A protein surface that mixes methionines and aromatic rings with acidic and basic side chains sets its partner two tasks at once: to cover the nonpolar atoms and to accommodate the charges around them. The site considered here is of this kind. It belongs to a protein from Chitinophagaceae annotated as a viral A-type inclusion protein, possibly one domain of the whole, and the binder is a helical miniprotein of 91 residues.

Target sequence: MIKTIASLAVISMMVLACNNAQDNAAERKDGYSTAPKTETDSLYHQVMDGHDVGMAKMGALKKYNGVVQSKIDSTQKLPAAKQDKAYLQEVMTLQQQLINAEKGMNEWMEGFNLDSASGPTASISYLKSELQKVTIVRDNILNSLSKADSLLKK

Starting binder sequence: NESESSEEEEEEDEEYKKEAEVEKKEIKEELKKLEELGAGAKPFYKASKESFEEVLKSKASPFELLQELKEIKGQLKFAIEVVKRELEAAQ

All structures and outcomes described here are computed predictions, untested by experiment.

At the outset, the binder engages the site mainly through its third helix. Its Phe78 lies among the target's Met48, His51, Trp108, Met109 and Phe112, while its Arg85 pairs with the target's Asp41 and rests against Tyr44 and Leu114. Each design carries one new mutation and is compared with the template, meaning the best design up to that point.

With K73L, predicted binding is greatly reduced. Lys73, on the third helix, forms a salt bridge with the target's Glu110, whereas the leucine design cannot be placed on the target with confidence. Leucine offers a carboxylate neither charge nor hydrogen bonds, so the lost ion pair is a likely cause.

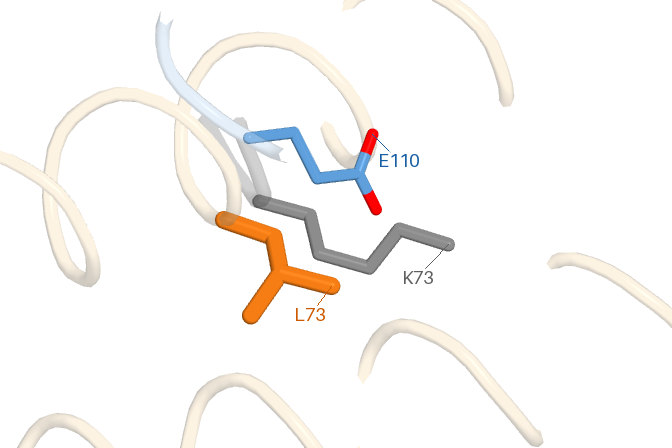
K73L beside the target's Glu110, with the old side chain in gray, the new one in orange and target residues in blue. Here and below, any dashes link polar atoms that lie close in one sampled model; the text goes by what most predictions agree on, which may be fewer bonds.

The E71D design is inferior by the score. Glu71, on the same helix, pairs with the target's Lys62 despite lying near the like-charged Glu102. Aspartate, one methylene shorter, loses that bridge and stays close to Glu102 as the binder shifts. A new hydrogen bond to the target's Asn106 apparently does not compensate.

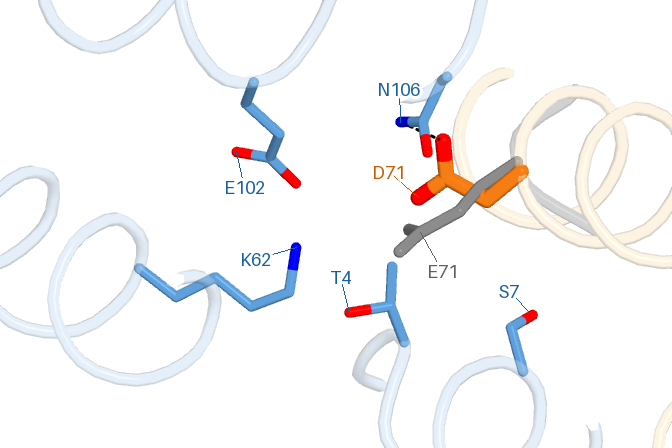
E71D with the target's Lys62, Glu102 and Asn106.

K77N leaves predicted binding essentially unchanged. Lys77 provides another salt bridge from the third helix to the target's Glu110. In an adjusted pose, asparagine touches Glu110 and hydrogen-bonds to the target backbone at Met109, Glu110 and Phe112, which may offset the missing charge. The template keeps its lysine.

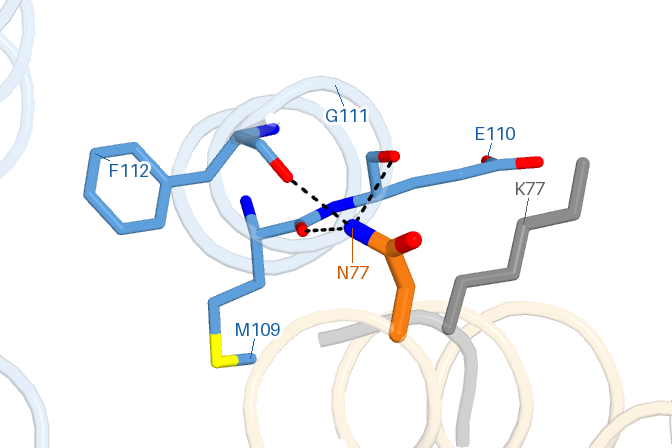
K77N with target residues Met109 to Phe112.

E81D sharply reduces predicted binding. Glu81, roughly a turn beyond Phe78, lies against the target's Phe112 and Asn113 and accepts a hydrogen bond from the backbone of Leu114, although the acidic Asp115 is close. No reliable complex emerges with aspartate. The charge is the same, which suggests that the shorter side chain cannot reach the backbone partner.

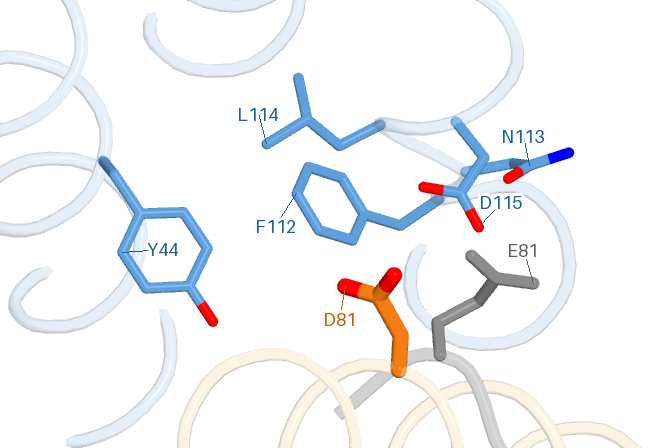
E81D with the target's Tyr44 and Phe112 to Asp115.

The Q67M design is superior by the score and becomes the template. Gln67, early in the third helix, has no lasting contact with the target, and methionine only grazes the target's Lys103 as the binder repositions. A flexible nonpolar chain can lie along the methylenes of a lysine, but so faint a contact does not fully explain the gain.

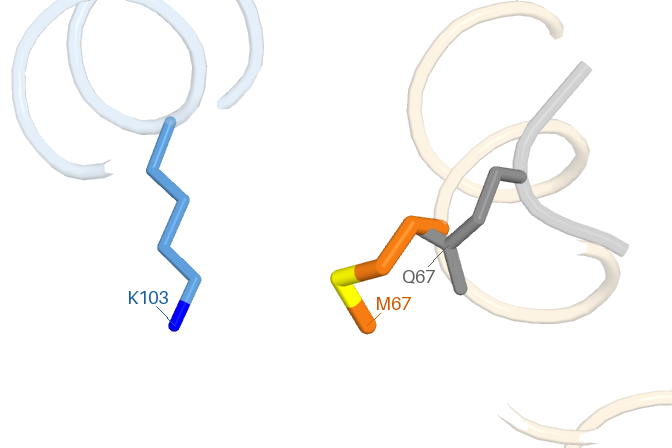
Q67M near the target's Lys103.

Predicted binding is strongly reduced by K77R. In the current template, Lys77 rests against the target's Glu110 without a salt bridge, and arginine does likewise in a displaced pose. The contacts offer no explanation. Since the smaller asparagine is tolerated on the earlier template, the bulky guanidinium group may be at fault.

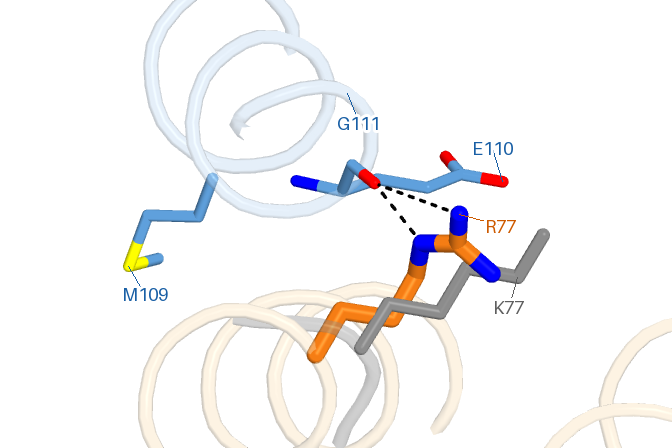
K77R with the target's Met109, Glu110 and Gly111.

E86L is far inferior by the score. Glu86, near the end of the third helix, touches the target's Cys18 in this template, and its replacement leaves the binding arrangement uncertain. That modest contact hardly accounts for the loss, though the position may need a polar or acidic group.

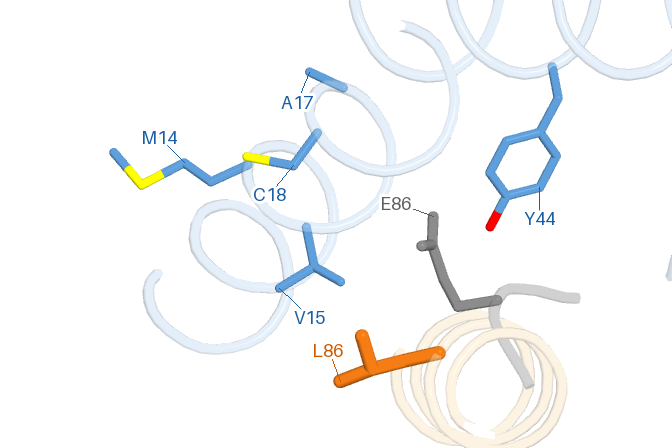
E86L with the target's Met14, Val15, Ala17, Cys18 and Tyr44.

For E81Y, predicted binding is again much reduced. Tyrosine lies against the target's Phe112, Leu114 and Asp115, but gives up the glutamate's hydrogen bond to the Leu114 backbone. The binder moves, and neither relief from the like charge of Asp115 nor a firmer contact between binder Met67 and target Lys103 rescues it. Taken with E81D, this suggests a need for both the length and the hydrogen-bonding tip of glutamate.

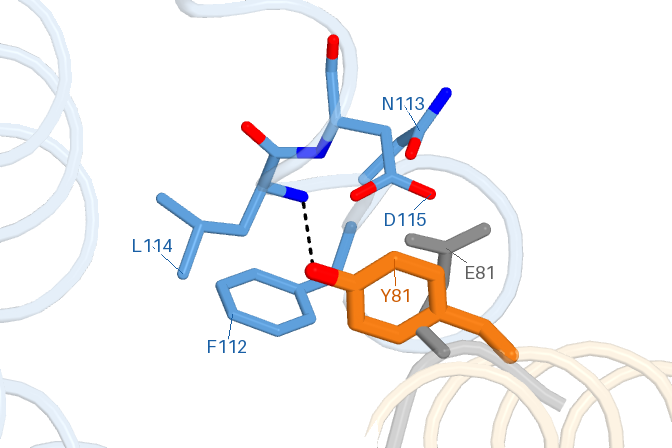
E81Y with target residues Phe112 to Asp115.

Q75S improves predicted binding and joins Q67M in the template. Gln75, about a turn before Phe78, hydrogen-bonds to the target's Ser7 and contacts Met55 and Met109. Serine merely brushes Ile11 and the two methionines, but the binder resettles so that its Met67 lies against the target's Glu102 and Lys103. The smaller side chain plausibly allows a better seating of the whole helix.

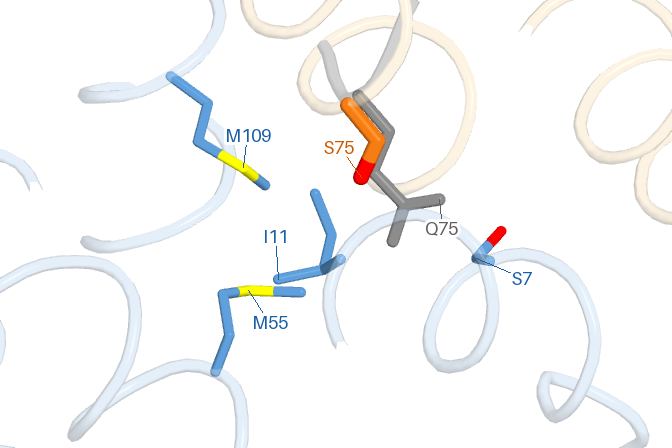
Q75S with the target's Ser7, Ile11, Met55 and Met109.

The K84R design is inferior by a wide margin in the score. Lys84, late in the third helix, forms a salt bridge with the target's Asp115. Arginine preserves it, but the binder's neighboring Arg85 loses contact with the target's Leu114. The larger cation may therefore satisfy its own partner at the expense of the adjacent packing.

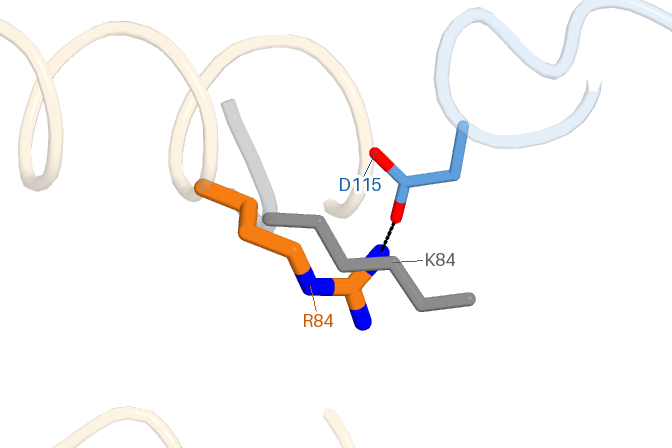
K84R beside the target's Asp115.

K84Q also brings a large reduction in predicted binding. Neutral glutamine cannot form the salt bridge and scarcely reaches the target's Asp115 in the altered pose. The two substitutions together imply that this position needs a positive charge on a slender side chain.

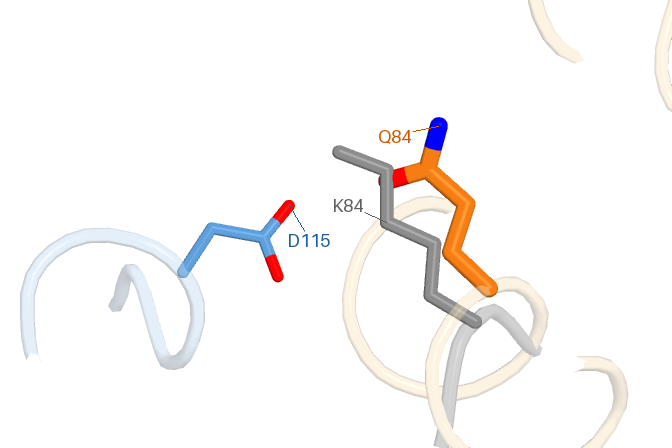
K84Q beside the target's Asp115.

With E64R, predicted binding is improved, and the template becomes E64R/Q67M/Q75S. Glu64, near the start of the third helix, touches the target's Ile2. Arginine instead forms a salt bridge with the target's Glu102 as the binder reorients. The charge reversal probably helps by supplying a counterion to an acid that also lies near the binder's Glu71.

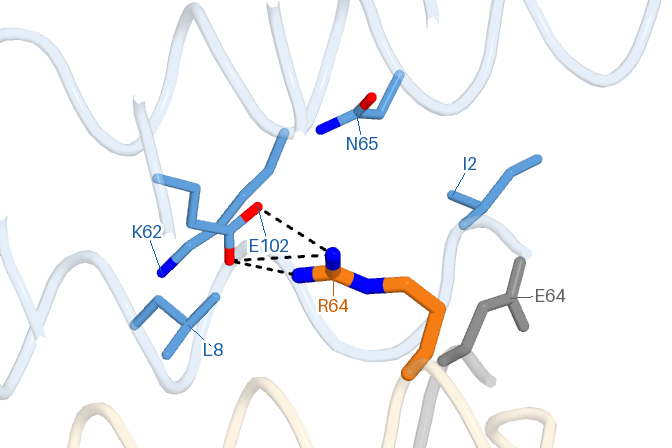
E64R with the target's Ile2, Leu8, Lys62, Asn65 and Glu102.

K59E makes no appreciable difference to predicted binding and is not retained. The residue sits in a binder loop, where neither lysine nor glutamate keeps contact with the target, so its charge seems to matter little.

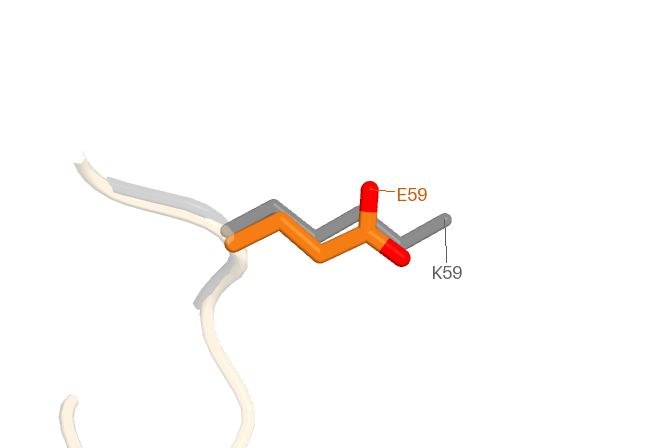
K59E, with the old binder overlaid on the new pose and no target residue near enough to draw.

The A47Y design is about level with the template by the score. Ala47, on the second helix, makes no persistent contact. Tyrosine reaches the target's Thr4, Ser7, Leu8 and Ile11, with hydrogen bonds to Ser7 and to the backbone of Thr4 and Ser7. The binder also moves, bringing its Glu71 to the target's Ile5 and its Glu86 to Asn19. These additions yield no net benefit, and alanine stays.

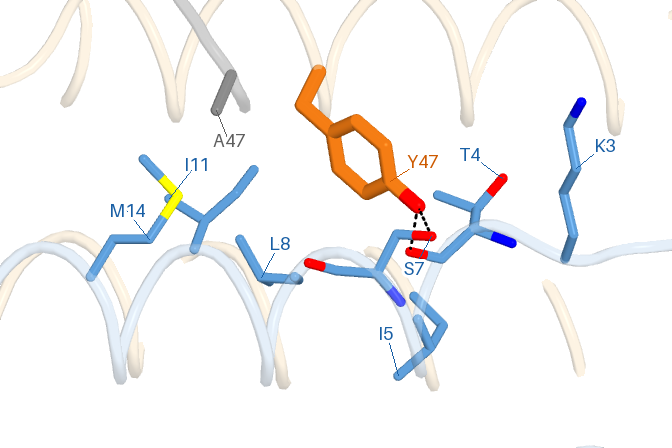
A47Y with the target's Thr4, Ser7, Leu8 and Ile11.

Predicted binding is similarly unchanged by A47E, which is not kept either. Glutamate only skims the target's Thr4, Ile5 and Leu8. With small, aromatic and acidic residues faring alike, this amino-terminal stretch of the target appears to offer little from position 47.

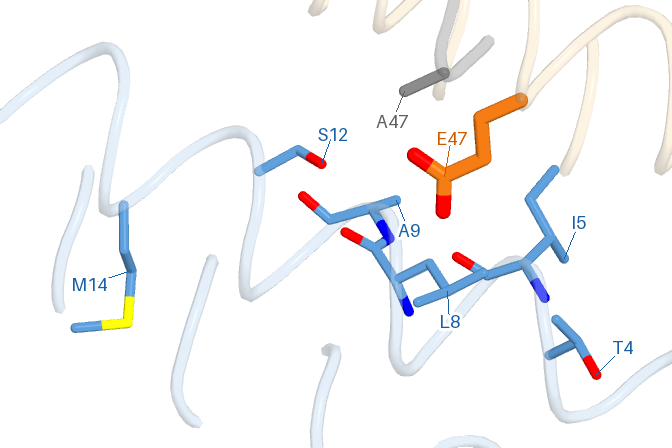
A47E with the target's Thr4, Ile5 and Leu8.

E54Q has no clear effect on predicted binding, and the template stands. The pose changes, but neither the acid nor the amide at this second-helix position engages the target consistently, in keeping with the neutral result.

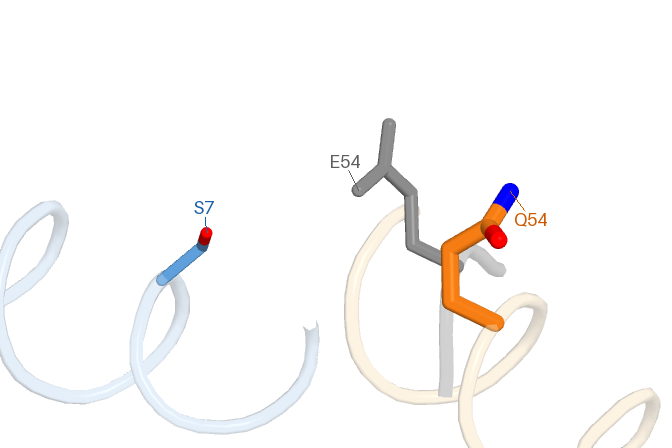
E54Q with the target's Ser7.

The F63W design roughly ties with the template by the score and is not adopted. Phe63, at the start of the third helix, rests on the target's Ile99. Tryptophan keeps the same partner in a shifted pose, so either ring seems sufficient to cover this aliphatic side chain.

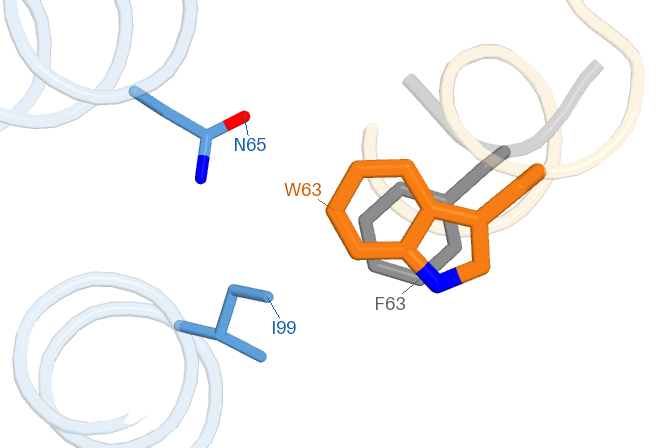
F63W with the target's Asn65 and Ile99.

The best design overall is E64R/Q67M/Q75S. It is far superior to the starting binder by the score, and its interface is predicted with confidence.

Final binder sequence: NESESSEEEEEEDEEYKKEAEVEKKEIKEELKKLEELGAGAKPFYKASKESFEEVLKSKASPFRLLMELKEIKGSLKFAIEVVKRELEAAQ

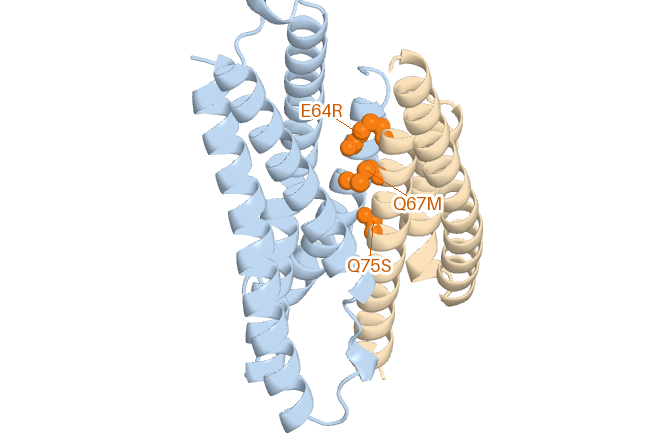
The whole final complex, with the target in pale blue, the binder in pale orange and the side chains that differ from the start as orange spheres.

For this target, the predictions favor one long helix bearing nonpolar contacts flanked by matched charges. Binder Phe78, never varied, occupies the patch around the target's Trp108, Met109 and Phe112, and Arg85, also unvaried, spans Asp41, Tyr44 and Leu114. Binder position 63 takes an aromatic ring against target Ile99, position 67 suits methionine along Glu102 and Lys103, and position 75 suits a small serine beside Met109.

Among the charges, the predictions favor Arg64 facing the target's Glu102, Lys73 facing Glu110 and Lys84 facing Asp115. Glutamate is preferred at 71, where it shares the target's Lys62 with binder Glu68, and at 81, where it reaches the backbone of Leu114. Position 77 accepts lysine or asparagine, while 47, 54 and 59 are indifferent to the changes tried. The mutations to avoid are shortening Glu71 or Glu81, placing tyrosine at 81 or leucine at 73 or 86, neutralizing Lys84, and exchanging lysine for arginine at 77 or 84. In these models, the length and shape of a charged side chain can matter as much as its sign.